Biochemist: The target is a bacterial type II toxin-antitoxin system PemK/MazF family toxin.

Target sequence: MTTFEQMTVVRVPFPFSDRVATKNRPALILSEASCFNDVSGHSVLAMITSASNPPWPLDCEIEDLAAAGLPAPSKVRFKLFTLDHRLFRGVLGKLTIDDVIRVKKTLKDLLILRGY

Starting minibinder: GLKENAEKIYKLIAAWLVKNFGKSALSKLSPEVVLIFNDNGNDVAIVVFVPKGYSAYSNLDPDQ

Computed backbone of the complex, before any changes:
Amino acid sequence: MTTFEQMTVVRVPFPFSDRVATKNRPALILSEASCFNDVSGHSVLAMITSASNPPWPLDCEIEDLAAAGLPAPSKVRFKLFTLDHRLFRGVLGKLTIDDVIRVKKTLKDLLILRGY
Amino acid sequence: GLKENAEKIYKLIAAWLVKNFGKSALSKLSPEVVLIFNDNGNDVAIVVFVPKGYSAYSNLDPDQ
């Protein structure tokens, strides 16, 4: 049984537009291995997309692409979804601590009710 | 079936969101059921939560 750790970058199938066809895309594991991923056989993920794509609120650029296993400028986009580990197509890498800090801060800004 | 799969997926991500960010996190996001036609003849449902005002299918680019 392979363990998928928080902040690991994986390749996953995801629908392209509204069509049934899927494409393999990078995604970032947000959920914790011991209390969620291993227990459920699923992980909660955020999409990773090209840095050149039009902005969404709170897109978070990845600084260390090599550590993440990404060949081109990329950002975390907060399309949040859950996927069965049996559908994962591979592990690409893992975010560095500096990238993790930015992603966690941005996710809190999105999801926590705060004055601003 | 597909409906039960979608309900399971919704409950997993919703529980994770509530545990980590509180119940109000669900009000910040819109869920959409996204069907991925599976590789082996079994239908797979994915539920995607996006910021309000956005769609799970908003990107037209073929690869990222």
């Amino acid at each position: 049984m392979t363990t998928f750790e928080q902040m690991t970058v994986v390749r996953v199938p995801f629908p392209f537009s509204d069509r049934v066809a899927t494409k393999n895309r990078p995604a970032l594991i947000l959920s914790e291995a011991s209390c969620f991923n291993d227990v459920s056989g699923h992980s909660v993920l955020a999409m990773i997309t090209s840095a050149s794509n039009p902005p969404w609120p709170l897109d978070c650029e990845i600084e260390d692409l090599a550590a993440a296993g990404l060949p081109a400028p990329s950002k975390v986009r907060f399309k949040l979804f859950t996927l069965d580990h049996r559908l994962f197509r591979g592990v690409l890498g893992k975010l560095t601590i500096d990238d993790v800090i930015r992603v966690k801060k941005t996710l809190k800004d999105l999801l926590i009710l705060r004055g601003y | 079936g597909l409906k039960e799969n979608a309900e399971k997926i919704y409950k997993l991500i919703a529980a994770w969101l509530v545990k980590n960010f509180g119940k109000s996190a669900l009000s910040k996001l819109s869920p959409e059921v996204v069907l991925i036609f599976n590789d082996n003849g079994n239908d797979v449902a994915i539920v995607v939560f996006v910021p309000k005002g956005y769609s799970a299918y908003s990107n037209l680019d073929p690869d990222q």

Structural biologist: All structures and effects here are inferred from computed predictions, not measured.

Biochemist: What do the binder replacements A56->D and N59->S do in the first round?

Structural biologist: Their predicted effect is neutral, so the start remains the baseline. In this binder loop, A56 makes a backbone hydrogen bond to target K79, and N59 grazes target S17 and N53. Neither new residue keeps a steady contact, suggesting those interactions count for little.

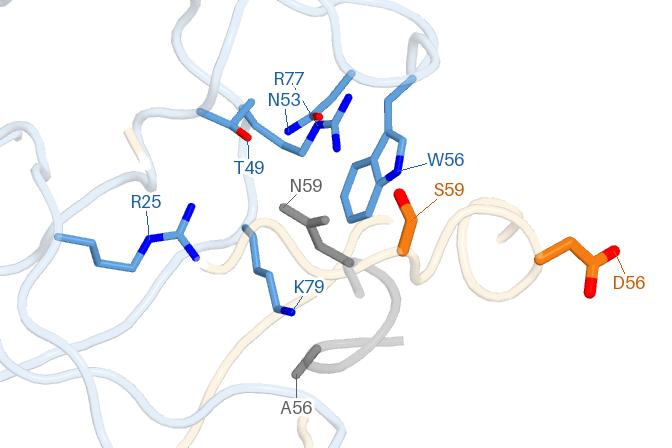
A56->D and N59->S near target N53, W56 and K79, with old side chains gray, new ones orange and target residues blue. The close-ups each come from a single predicted structure, whose polar contacts are dashed; the text goes by what most predictions agree on, which may be fewer bonds.

Biochemist: And N59->D alone?

Structural biologist: Neutral again. The aspartate forms salt bridges with target R77 and K79, and binder L60 meets target F16. The cost of stripping water from those charges may cancel the benefit of pairing them.

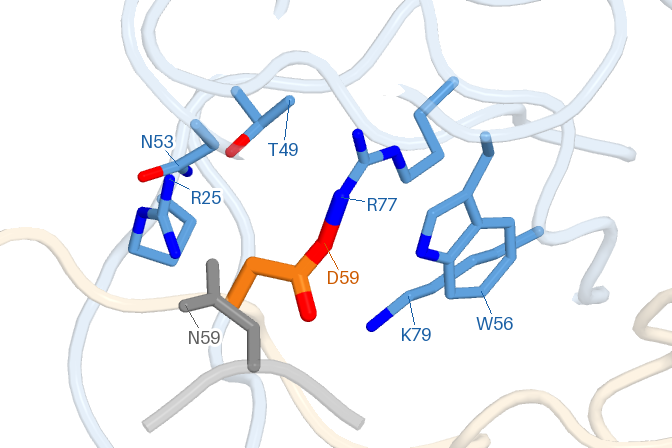
N59->D with target N53, R77 and K79.

Biochemist: What about P51->N with N59->S?

Structural biologist: The predicted effect is strongly negative. P51, in the binder's second strand, rests against target W56 and L110, whereas the variant cannot be placed reliably. Since N59->S was tolerated earlier, losing proline's nonpolar ring is the likelier cause, though it isn't tested alone.

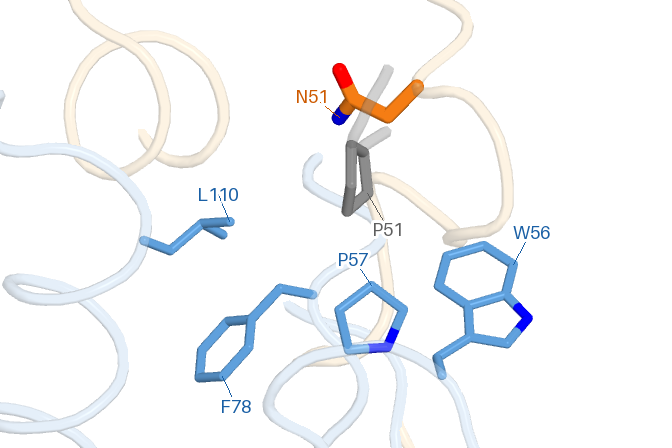
P51->N, overlaid on the earlier pose, with target W56, P57, F78 and L110.

Biochemist: How do I13->T and S27->K fare?

Structural biologist: They have a positive predicted effect, and both enter the baseline. In the binder's first helix, I13 lay against target V44, L80 and F81; threonine instead hydrogen-bonds to target T82. Position 27, in the second helix, has no stable contact either way. That points toward threonine, without separating the two.

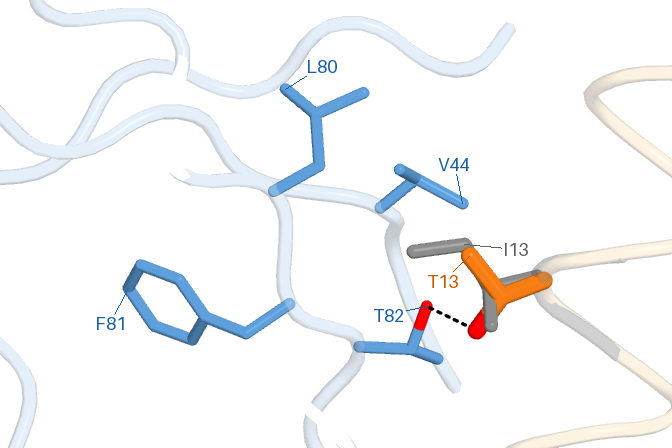
I13->T with target V44, L80, F81 and T82.

Biochemist: What does S55->L do?

Structural biologist: It comes out neutral. The loop serine only brushes target W56 and K79, and leucine finds no lasting partner for its greasy side chain. Contacts shift elsewhere without net benefit.

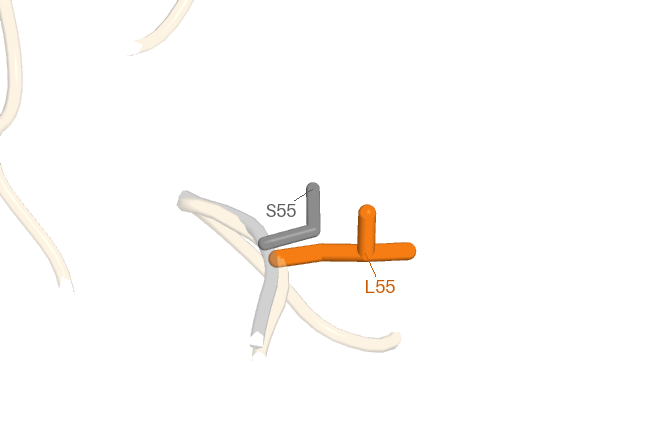
S55->L, with no target residue close enough to draw.

Biochemist: And next door, A56->G?

Structural biologist: The prediction is essentially unchanged. The backbone hydrogen bond to target K79 disappears, again looking dispensable, while the binder's first strand rearranges its contacts along target P13 to P15.

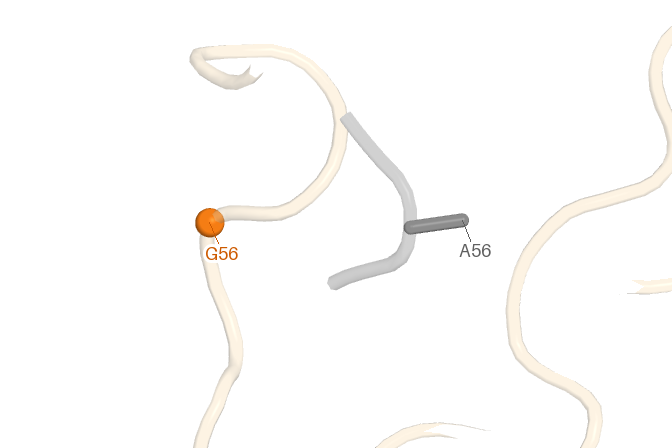
A56->G, with the old binder overlaid on the new pose and no target residue nearby.

Biochemist: How about F21->Y in the first helix?

Structural biologist: That round is neutral. Tyrosine keeps phenylalanine's contacts with target L107, L111 and I112 and adds K108. This largely hydrophobic patch seems to accept either ring.

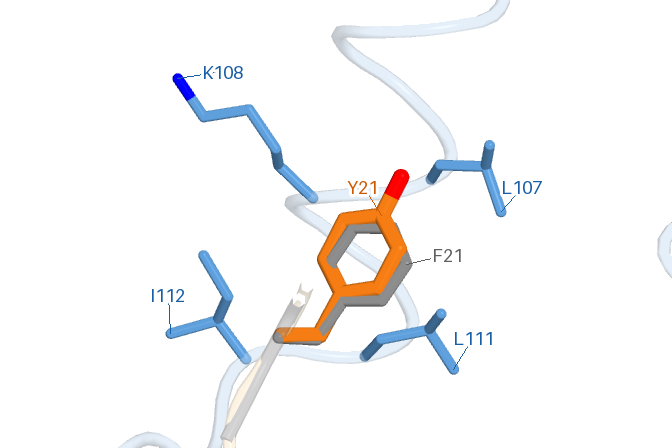
F21->Y with target L107, K108, L111 and I112.

Biochemist: What follows from A25->R with I36->V?

Structural biologist: A large negative predicted effect. In the binder's second helix, arginine retains alanine's contact with target L111 and hydrogen-bonds to its backbone, but binder K28 loses that leucine and F21 loses target I112. In the first strand, the shorter valine gives up target P13. Either replacement could be loosening the packing.

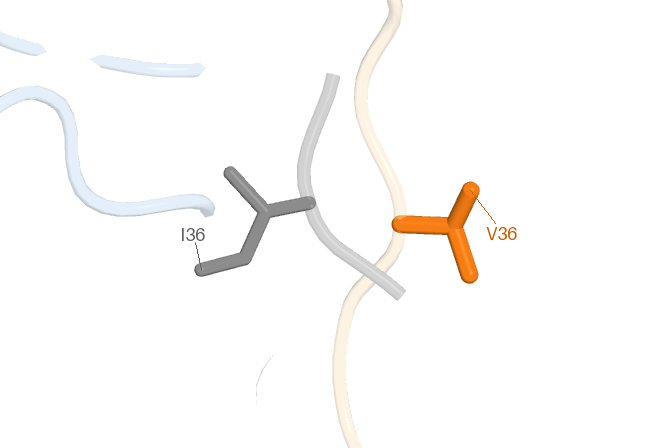
I36->V, with the old binder overlaid on the new pose and no target residue nearby.

Biochemist: What happens with T13->H?

Structural biologist: The effect is predicted to be negative. Histidine still hydrogen-bonds to target T82 and also presses against L80 and F81, but binder L12 loses target F36. With threonine also ahead of isoleucine, I infer that this site suits something both small and polar.

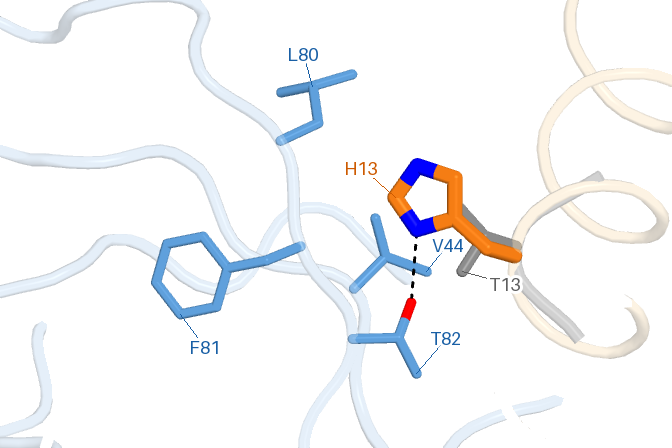
T13->H with target V44, L80, F81 and T82.

Biochemist: And A25->L together with I36->F?

Structural biologist: This pair is negative in the prediction. Binder position 25 switches from target L111 to L110, and the new phenylalanine loses isoleucine's contact with target P13. Binder F21 and K28 shed contacts too. Extra hydrophobic bulk may fit poorly at either site.

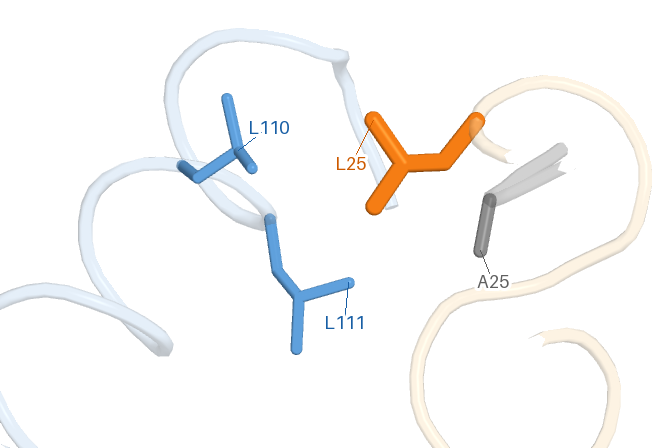
A25->L with target L110 and L111.

Biochemist: What about V48->W and Y57->L?

Structural biologist: Their predicted effect is negative. Second-strand V48 sits against target F14, K79 and F81; tryptophan trades F14 for P15 and L80. In the loop, leucine drops tyrosine's contact with target P15. The large indole might displace the first strand, which loses several contacts, but the two replacements aren't separated.

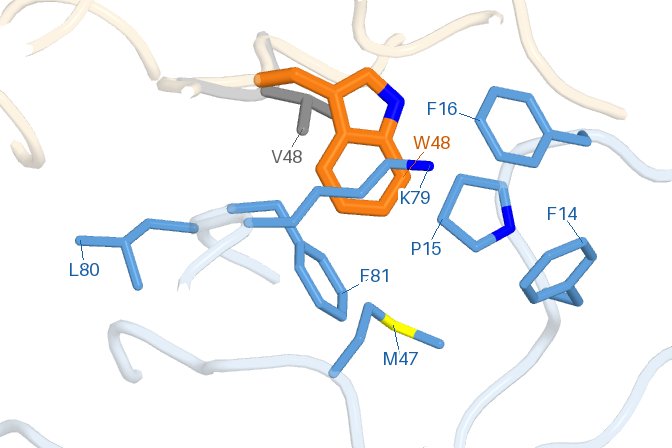
V48->W with target F14, P15, K79, L80 and F81.

Biochemist: How does F21->E compare with the baseline?

Structural biologist: It is strongly negative in the prediction. Glutamate keeps target L111 but loses L107 and I112. Given that tyrosine is tolerated, this patch probably needs a broad nonpolar face and accommodates a charge poorly.

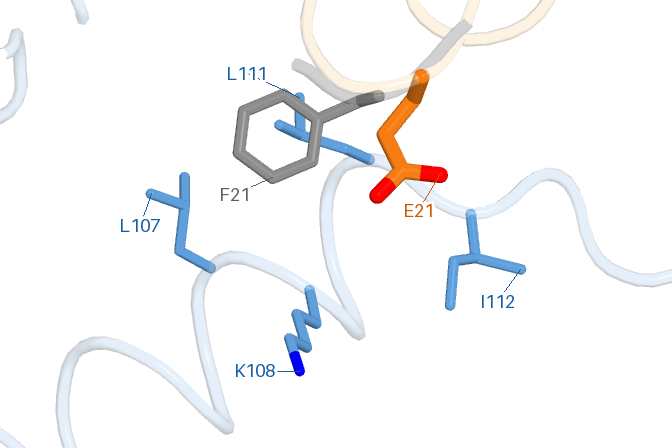
F21->E with target L107, K108, L111 and I112.

Biochemist: And Q64->I, at the binder's C-terminus?

Structural biologist: No real change is predicted. Neither the baseline's glutamine nor isoleucine holds a steady target contact, so the side chain may matter little.

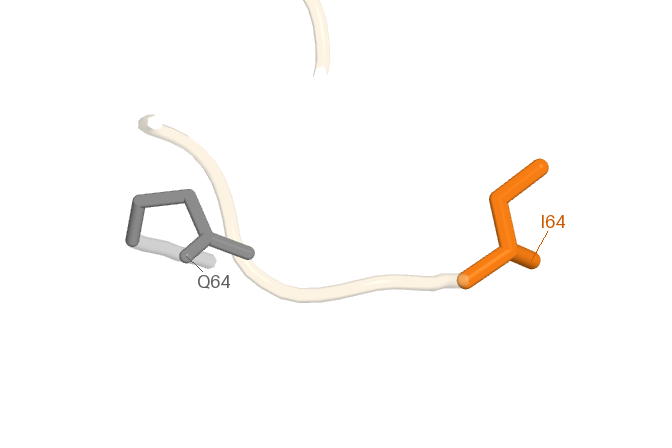
Q64->I, with the old binder overlaid on the new pose and no target residue nearby.

Biochemist: What does I9->S do in the first helix?

Structural biologist: Its predicted effect is positive, and it joins the baseline. Isoleucine leaned on target T82, which serine hardly reaches. Binder T13 gains a hydrogen bond to that residue's backbone, binder K8 meets target H42, and binder S58 gains a backbone hydrogen bond to target K79. Less bulk plausibly lets the helix settle better.

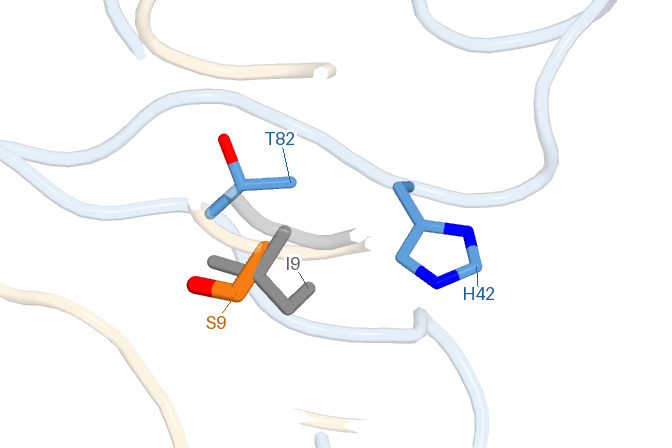
I9->S with target H42 and T82.

Biochemist: How about F37->K in the first strand?

Structural biologist: The prediction is positive, so lysine is carried forward. It preserves the backbone hydrogen bond to target T22 and adds packing against that residue. Binder N59 gains a backbone hydrogen bond to target N53, though binder I46 loses target L83. A flexible, charged chain may suit this spot better than a ring.

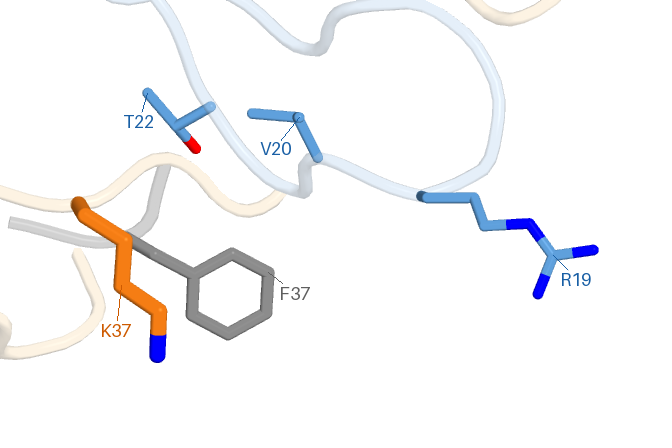
F37->K with target R19, V20 and T22.

Biochemist: What comes of V34->A with V50->K?

Structural biologist: A negative predicted effect. Alanine in the first strand barely reaches target P15, where valine packed. In the second strand, lysine abandons valine's contacts with target W56 and K79 and only skims F78. Lost packing at either site, or repulsion from target K79, could be responsible.

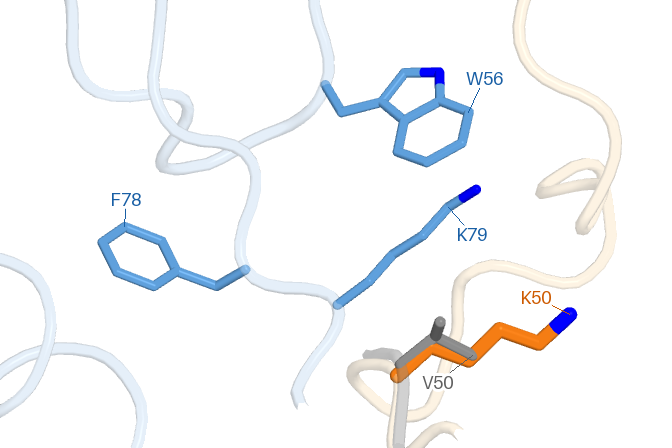
V50->K with target W56, F78 and K79.

Biochemist: And the loop replacements D39->H and Y54->F?

Structural biologist: Together they are neutral. Histidine exchanges a salt bridge with target R89 for packing and hydrogen bonding there, plus a hydrogen bond to target R86's backbone. Phenylalanine lies against target W56 and P57 as tyrosine did, suggesting the hydroxyl is unnecessary.

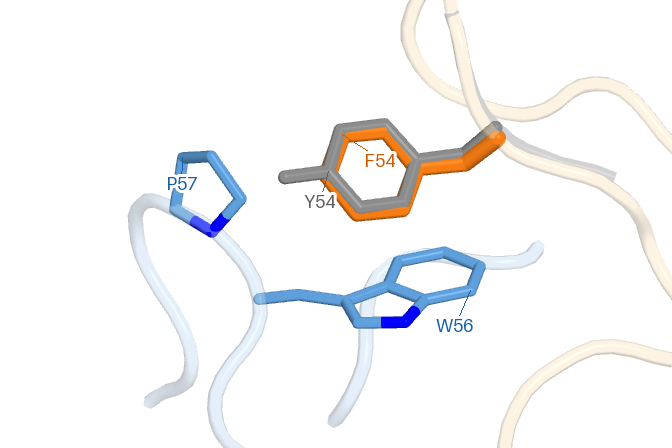
Y54->F with target W56 and P57.

Biochemist: What about I36->E with V50->A?

Structural biologist: The predicted effect is large and negative. Binder position 36 moves from target P13 to F14 and F16, hydrogen-bonding to the latter's backbone. Alanine loses target W56 and K79, and binder T13 loses backbone hydrogen bonds with target T82. A charge among aromatic rings and a gap left by valine could both be costly.

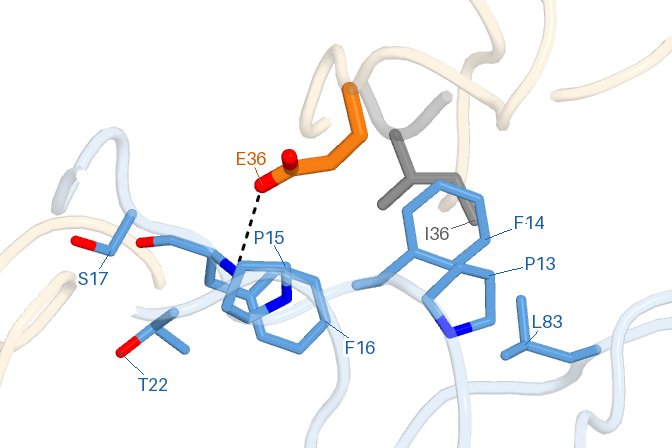
I36->E with target P13, F14, P15 and F16.

Biochemist: Which design is best overall?

Structural biologist: The one carrying I9->S, I13->T, S27->K and F37->K. Their combined predicted effect is strongly positive relative to the start, and the interface is modelled with confidence.

Final sequence: GLKENAEKSYKLTAAWLVKNFGKSALKKLSPEVVLIKNDNGNDVAIVVFVPKGYSAYSNLDPDQ

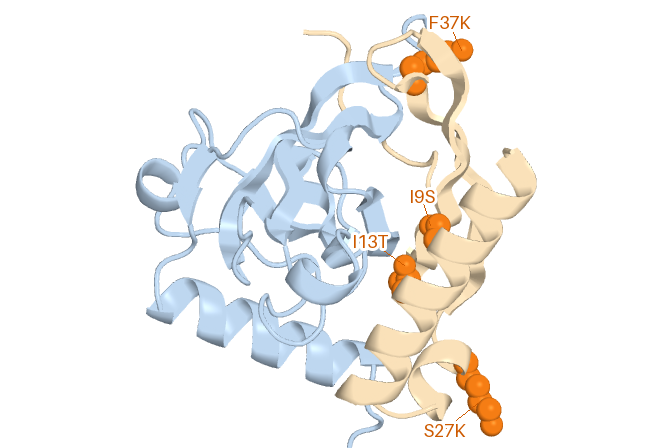
The final complex, with the target pale blue, the binder pale orange and side chains that differ from the start as orange spheres.

Biochemist: So what does this target want from a binder?

Structural biologist: The predictions favor a hydrophobic interface with small polar residues at binder positions 9 and 13, beside target T82. On the same helix, L12 and W16 cover target F36, and an aromatic ring at 21 covers target L107, L111 and I112. Binder F49 pairs backbones with target L80, flanked by compact nonpolar V48, V50 and P51, while a ring at 54 meets target W56. In the first strand, the favored arrangement puts V34 and I36 against target P15 and P13, and lysine at 37 against target T22.

They disfavor glutamate at binder position 21 and histidine at 13. Paired replacements also caution, less conclusively, against enlarging 25 or 48 and against replacing I36, V50 or P51. Extra loop salt bridges alone bring no predicted gain.